# Mutations in an antibody Fv modelled against cytochrome b-c1 complex subunit 7

Target, subunit 7 from Aculeata (possibly a single domain): MFTVRKLAFELSGYNKYGVYTHDMIDYTDPVVREALRRLPKDMLDARNFRIIRAMQLNFLKTYLPREKWVTFEQDLEYRYLGQYIKEIEAERAEIQKFGCLNYSDTDWPADKPI

Starting Fv: VH: EVKLVESGGGLVKPGGSLKLSCAASGFSFFLSILSWVRQTPEKRLEWVVSIMFLDVAFYLDSVKGRFTVSRDNARNILYLQMTSLRSEDTAMYFCARTRYIGYYLDRVIDVWGAGTSVTVSS VL: DVLMTQTPLSLPVSLGDQASISCRSSQTLLDDDGDNDLDWFLQKPGQSPKLLIYKASNRFSGVPDRFSGSGSGTDFTLKISRVEAEDLGVYYCFQDFSLQPTFGGGTKLEIK

Structure prediction before any mutation:
Amino acid sequence: MFTVRKLAFELSGYNKYGVYTHDMIDYTDPVVREALRRLPKDMLDARNFRIIRAMQLNFLKTYLPREKWVTFEQDLEYRYLGQYIKEIEAERAEIQKFGCLNYSDTDWPADKPI
Amino acid sequence: EVKLVESGGGLVKPGGSLKLSCAASGFSFFLSILSWVRQTPEKRLEWVVSIMFLDVAFYLDSVKGRFTVSRDNARNILYLQMTSLRSEDTAMYFCARTRYIGYYLDRVIDVWGAGTSVTVSS
Amino acid sequence: DVLMTQTPLSLPVSLGDQASISCRSSQTLLDDDGDNDLDWFLQKPGQSPKLLIYKASNRFSGVPDRFSGSGSGTDFTLKISRVEAEDLGVYYCFQDFSLQPTFGGGTKLEIK
């Protein structure tokens, strides 16, 4: 049921600073870091702007005008990292399946330099 | 490697105060969701408080007004200021991190510290 | 508050046995995405809790495949197909669906 999740979202208060849930995901995770690298520049710039604005509003103890608050429904619809994370994890699974950890041989001769 | 190390526990009389610390490393501290979870002598686990981005915090109802969570993002230290302590606050206090995992970005508590012991006794 | 009731409170087993631990919530944990917001933790003696299963049925990284979670709504089960000595300790279910996250009372897995 949306009711409890919506209430938790609204009580968090960060929706009044204009940030989405995906703005706040820990970028030290290697998969998330790659997802952010693949993100279109305009979306990445907008994400960074939203984070900086939220920090400034919080420092000033104020909120955005109500028309700029993120709604629960808008946050659910804007899970913009999901598609990139899905692609990255599929790629990692494929690499693991076909393995670059084969120690039987290499494409390069192990011969001496000229 | 993610690491959480609690300190500041001790013996305190009812009505007293104590401040717990949790030193953190290995992740983006200021964005992260961090929690205090306590374990009573009867081995029951009880969530106490979570702090999120911009220091938005949610408290267990029984500790509201008595406990204050805060963090120093420059030093990566999470704090729990406890006041008006009661005997039922006696517990091992753990610092914990919540992370998003997988391509569905599920929220999980994935790292716990070793805990610091708080005893409230006359 | 969401009440989490675990049964049994104590589960004596022999090594190699299958173990089954039940968790019941006082209200549904099924979210709008079709996921059950129910996690399982193991606390071995002298250690802090460690995540085993998240979203009712997903094994966390490094958790052996002898652990499995199932259930939906209000009724959940953790199964261990062949108990090993390293599995001994207290198992807790946990919900973070409500505004007041809560743990079950624990189930102690021990050798009889």

Binder residues are marked HC (heavy chain) or LC (light chain) and numbered sequentially along each chain, not by an antibody scheme. Unmarked residues are the target's.

The site spanned the N-terminal helix, the stretch from Tyr14 to Asp29, and helical surfaces around Met55 and Ile85. Each round mutated the incumbent, the best design up to that point. All structures and binding effects were computed rather than measured, and are at best plausible estimates.

## Round 1: phenylalanine in place of HC Leu31 and HC Leu54

These CDR-H1 and CDR-H2 mutations were predicted to boost binding, and both were kept. HC Leu31 had rested against Tyr27 alone, whereas phenylalanine also reached Met24, Asp26 and Ile51. HC Phe54 retained Tyr17, Ala54 and Asn58 and exchanged Met55 for Tyr14 and Met24, while HC Phe30 left Tyr27. The rings probably covered this largely hydrophobic surface more fully, though their contributions could not be separated.

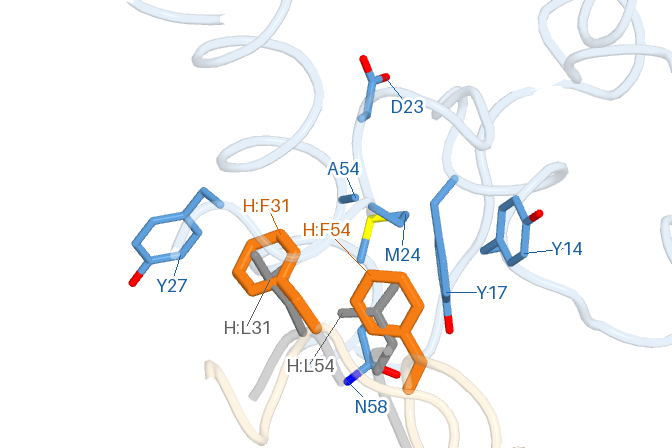
Phenylalanine (orange) in place of HC Leu31 and HC Leu54 (gray), with target residues including Tyr14, Met24 and Tyr27 (blue). Dashes in these pictures mark polar contacts in a single prediction; some don't hold up in repeat predictions, and the text doesn't count them.

## Round 2: tyrosine in place of HC Phe31

Computed binding went down with this tyrosine. The ring stayed against Met24, Asp26 and Tyr27 but lost Ile51, although HC Phe30 picked up Met24. A polar hydroxyl was presumably a poor match for the nonpolar surface at Ile51.

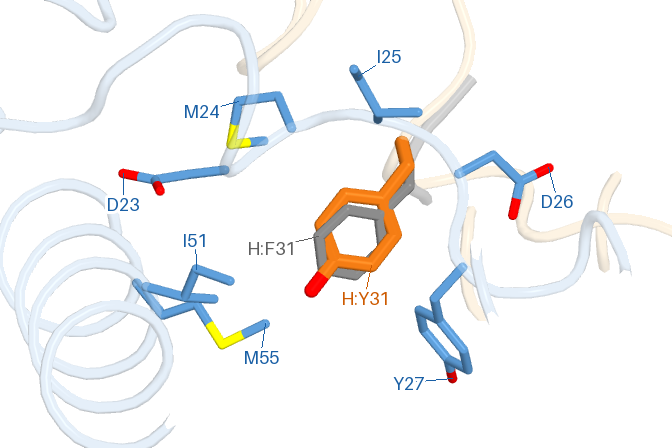
Tyrosine in place of HC Phe31, with Met24, Tyr27 and Ile51.

## Round 3: isoleucine in place of HC Phe53, methionine in place of HC Gly102

Predicted binding was far weaker for this CDR-H2 and CDR-H3 pair. HC Phe53 had lain against Tyr14 and Met24, and HC Gly102 had grazed Ile85. The mutant could not be placed reliably, so neither the lost ring nor the added bulk could be singled out.

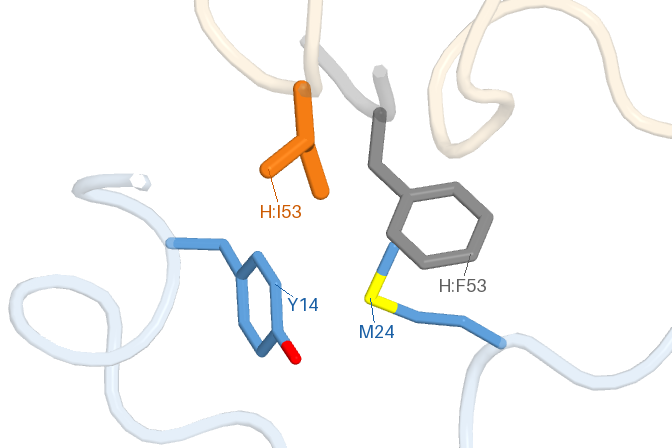
Isoleucine in place of HC Phe53, with Tyr14 and Met24.

## Round 4: tyrosine in place of HC Phe27, glutamine in place of HC Arg99

Together, these mutations were expected to hurt binding. In CDR-H1, either ring only brushed Asp26 and Thr28. In CDR-H3, neutral glutamine gave up the salt bridge from HC Arg99 to Asp29, the likelier cause, though it was not tested alone.

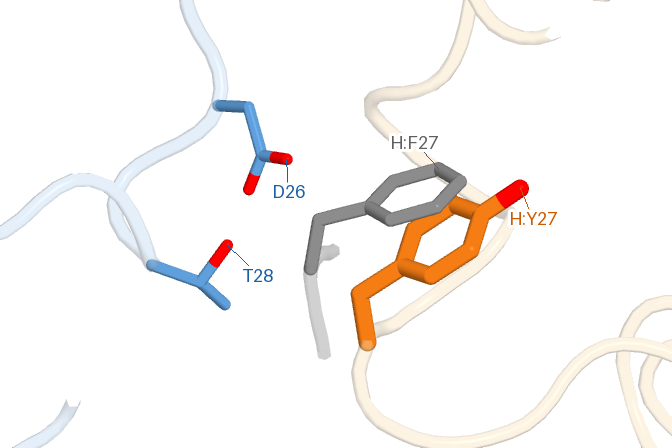
Tyrosine in place of HC Phe27, with Asp26 and Thr28.

## Round 5: valine in place of LC Leu30

This CDR-L1 mutation left computed binding about the same and was not retained. A faint contact with Met1 disappeared, as did the hydrogen bond from LC Asp32 to the Phe2 backbone, suggesting that neither contributed much.

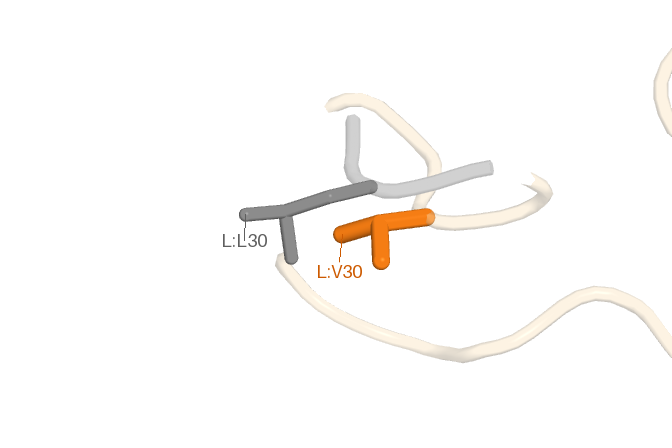
Valine in place of LC Leu30, with no target residue near enough to draw.

## Round 6: tryptophan in place of HC Phe53, tyrosine in place of HC Asp106

Predicted binding was stronger with this pair, which entered the incumbent. Tryptophan's broader ring kept Tyr14 and Met24 and extended to Thr21. HC position 106, in CDR-H3, made no lasting target contact before or after. Extra packing was the simplest explanation, but an indirect effect of the tyrosine remained possible.

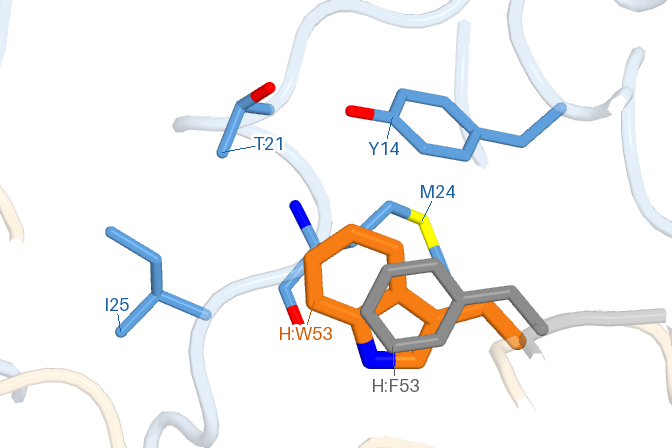
Tryptophan in place of HC Phe53, with Tyr14, Thr21 and Met24.

## Round 7: leucine in place of HC Phe30, tyrosine in place of HC Phe54

The combination was predicted to diminish binding sharply. HC Phe30 had leaned on Met55, and HC Phe54 had sat among Tyr14, Tyr17, Met24, Ala54 and Asn58. No dependable binding geometry emerged for the mutant. A hydroxyl may have fitted badly in those close quarters, but leucine could also have been responsible.

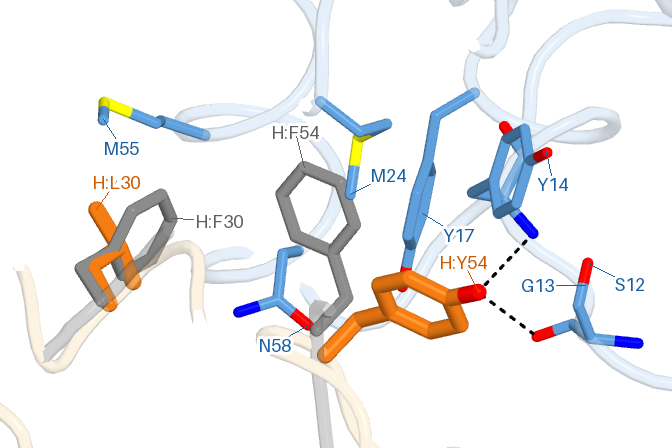
Leucine in place of HC Phe30 and tyrosine in place of HC Phe54, with Tyr14, Tyr17, Met24 and Met55.

## Round 8: glutamate in place of HC Gly102, histidine in place of LC Ser98

Computed binding went down steeply with these mutations. The glycine had lightly touched Ile85 and Glu89, but glutamate found no stable partner; in CDR-L3, histidine skimmed Val4 as serine had. The Fv shifted, gaining contacts from HC Tyr104 to Ile25 and LC Asp31 to Arg5, but losing the Asp29 salt bridge and HC Leu105's hold on His22 and Ile25. HC position 102 may have tolerated side chains poorly, perhaps especially an acid near Glu89, although neither replacement there was tested alone.

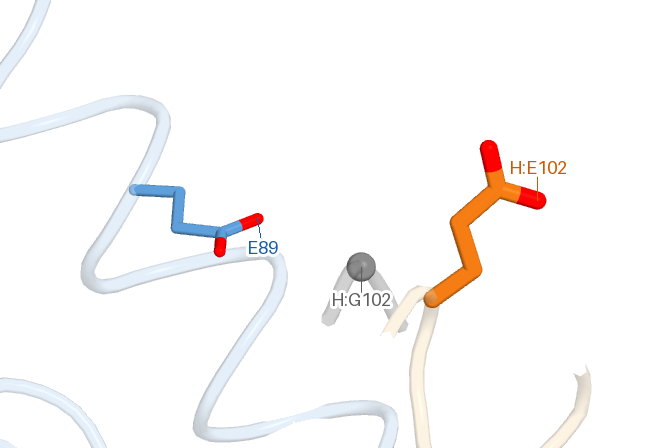
Glutamate in place of HC Gly102, with Glu89.

## Round 9: methionine in place of HC Phe30

Methionine here was expected to hurt binding. It still met Met55, and LC Phe97 gained Met1, so the contacts did not explain the decline.

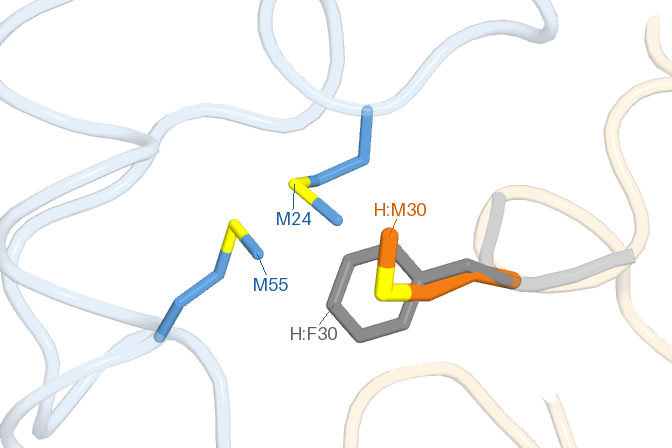
Methionine in place of HC Phe30, with Met24 and Met55.

## Round 10: tyrosine in place of HC Phe31, glycine in place of LC Asp33

This pair weakened predicted binding. Tyrosine again lost Ile51, here adding Asp26, while glycine removed the CDR-L1 salt bridge to Arg5. Because tyrosine alone had already been unfavorable, the bridge's value remained unclear.

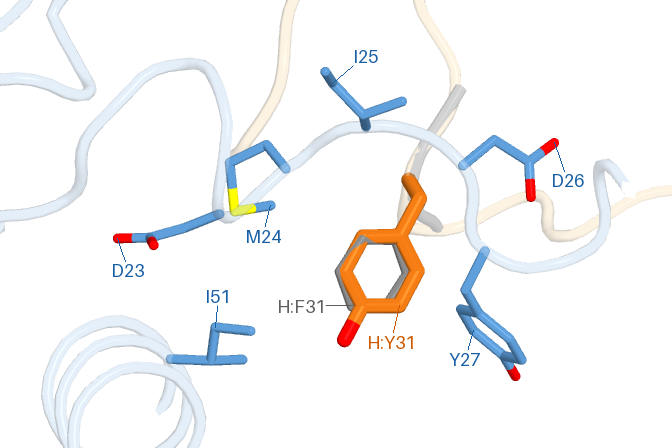
Tyrosine in place of HC Phe31, with Asp26, Tyr27 and Ile51.

## Round 11: arginine in place of HC Phe31, tryptophan in place of HC Tyr103

A large drop in computed binding followed these mutations. Arginine kept Tyr27 and hydrogen-bonded to the Asp23 backbone, but abandoned Met24 and Ile51 and brought its positive charge close to Arg47. In CDR-H3, tryptophan added Ile85 to the existing Gly82 and Lys86 contacts. Lost packing and repulsion made arginine the stronger suspect.

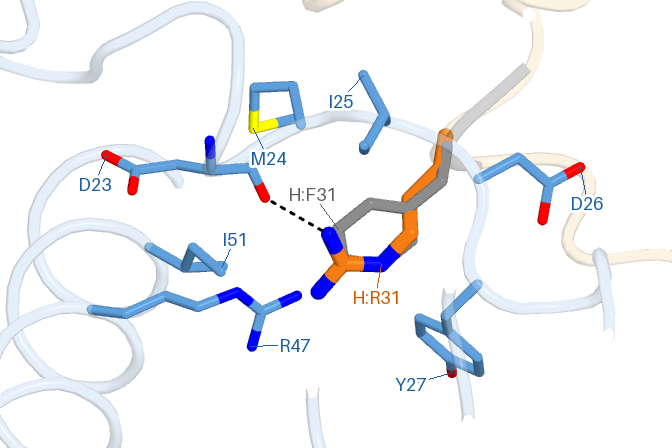
Arginine in place of HC Phe31, with Asp23, Tyr27, Arg47 and Ile51.

## Round 12: phenylalanine in place of HC Tyr100

Predicted binding was essentially unchanged by this CDR-H3 mutation, and the incumbent stood. Tyrosine had grazed Thr21; phenylalanine grazed Thr21 and Ile25, while HC Trp53 lost Thr21. The hydroxyl appeared dispensable.

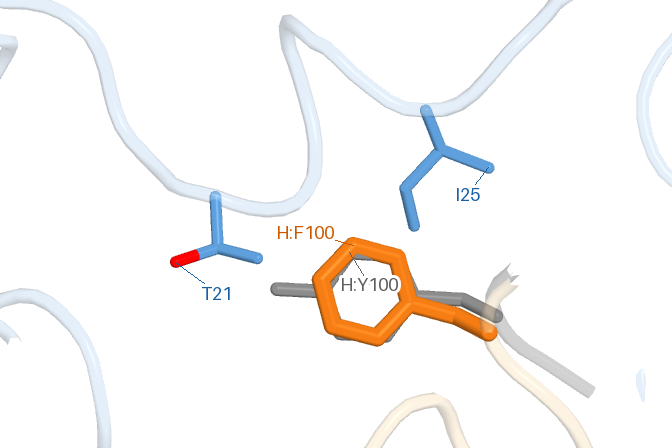
Phenylalanine in place of HC Tyr100, with Thr21 and Ile25.

## Round 13: threonine in place of HC Val56

This CDR-H2 mutation was expected to help binding and was carried forward. Threonine, close to valine in shape, preserved the packing against Ser12 and added a hydrogen bond to its backbone. That bond probably accounted for the gain.

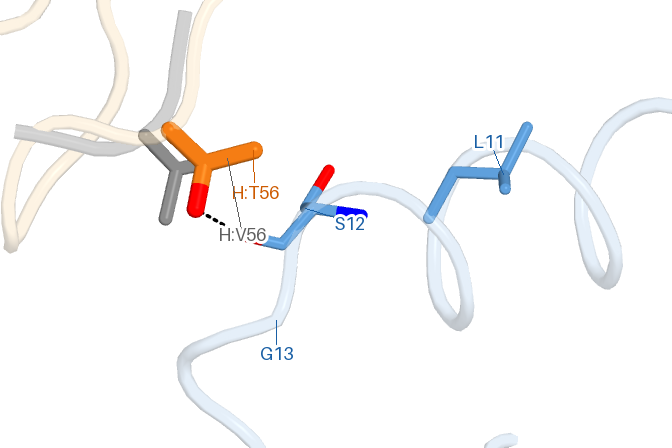
Threonine in place of HC Val56, with Leu11, Ser12 and Gly13.

## Round 14: glutamate in place of HC Met52, tyrosine in place of LC Phe60

Computed binding held about level, so neither mutation was adopted. In CDR-H2, glutamate turned a marginal Ser12 contact into a hydrogen bond, and the HC Ser28 backbone gained one to Thr28. Neither ring in CDR-L2 engaged the target consistently. The cost of stripping water from a carboxylate may have offset the new bonds.

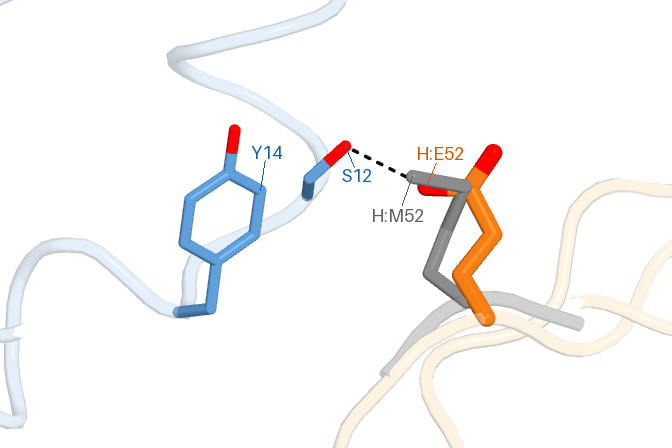
Glutamate in place of HC Met52, with Ser12 and Tyr14.

## Round 15: leucine in place of HC Phe58, lysine in place of HC Leu105

These mutations were predicted to diminish binding. In CDR-H2, leucine kept Leu11 but lost Ser12. In CDR-H3, lysine gave up Thr21, His22 and Ile25 for a glancing contact with Arg79. Either loss could have outweighed the new contacts from HC Tyr103 to Glu89 and LC Leu99 to Leu11.

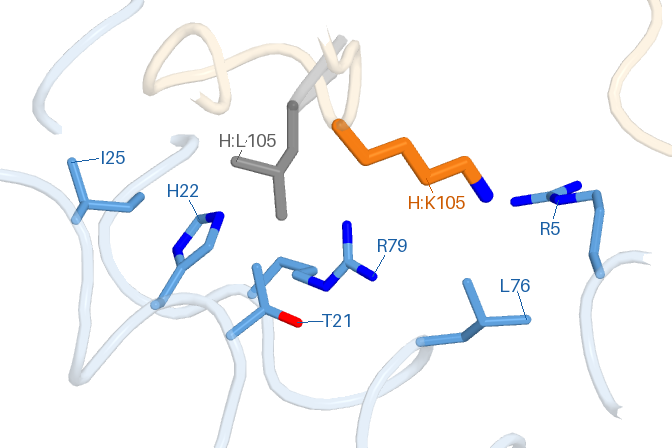
Lysine in place of HC Leu105, with Thr21, His22, Ile25 and Arg79.

## Round 16: tyrosine in place of HC Phe30, leucine in place of HC Phe31

With this pair, predicted binding was much weaker. Tyrosine maintained the Met55 contact, but leucine reached only Tyr27, forfeiting Met24, Asp26 and Ile51. LC Asp32 also detached from Met1 and Phe2. Leucine probably underfilled the site, though tyrosine may have contributed.

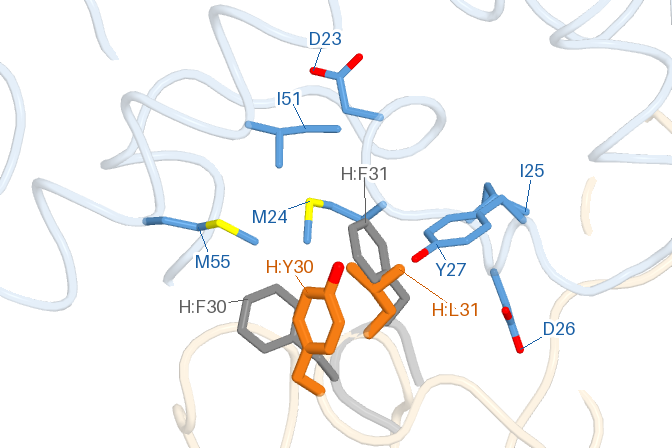
Tyrosine in place of HC Phe30 and leucine in place of HC Phe31, with Met24, Tyr27, Ile51 and Met55.

## The final design

The best design came from round 13 and carried HC Phe31, HC Trp53, HC Phe54, HC Thr56 and HC Tyr106. Its interface was confidently modelled, and its predicted binding was far stronger than the starting Fv's.

Final Fv: VH: EVKLVESGGGLVKPGGSLKLSCAASGFSFFFSILSWVRQTPEKRLEWVVSIMWFDTAFYLDSVKGRFTVSRDNARNILYLQMTSLRSEDTAMYFCARTRYIGYYLYRVIDVWGAGTSVTVSS VL: DVLMTQTPLSLPVSLGDQASISCRSSQTLLDDDGDNDLDWFLQKPGQSPKLLIYKASNRFSGVPDRFSGSGSGTDFTLKISRVEAEDLGVYYCFQDFSLQPTFGGGTKLEIK

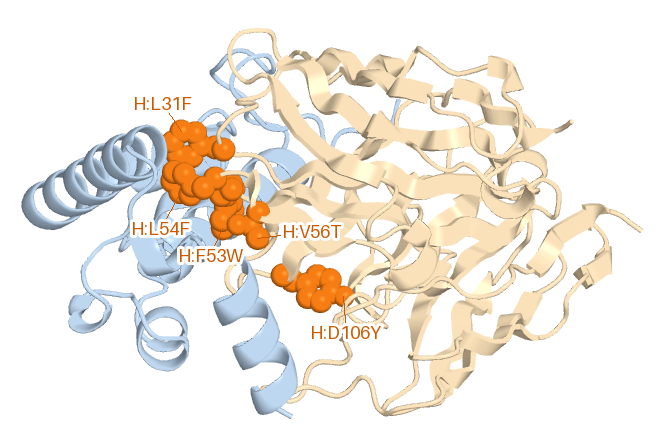
The final complex, with the target pale blue, the binder pale orange and mutated side chains as orange spheres.

## What the predictions favored

The predictions favored an aromatic cluster around Met24: HC Phe31 reaching Tyr27 and Ile51, HC Trp53 and HC Phe54 against Tyr14, and HC Phe30 on Met55. Beside Ser12, they preferred a small hydrogen-bond donor, HC Thr56. The best design also retained HC Arg99 opposite Asp29, LC Asp33 opposite Arg5, HC Phe58 on Leu11, HC Leu105 on His22 and Ile25, and HC Gly102, though none was tested alone.

The clearest mutations to avoid were tyrosine in place of HC Phe31 and methionine in place of HC Phe30. Paired mutations also cautioned against smaller nonaromatic residues in the cluster, and against placing like charges near Arg47, Arg79 or Glu89.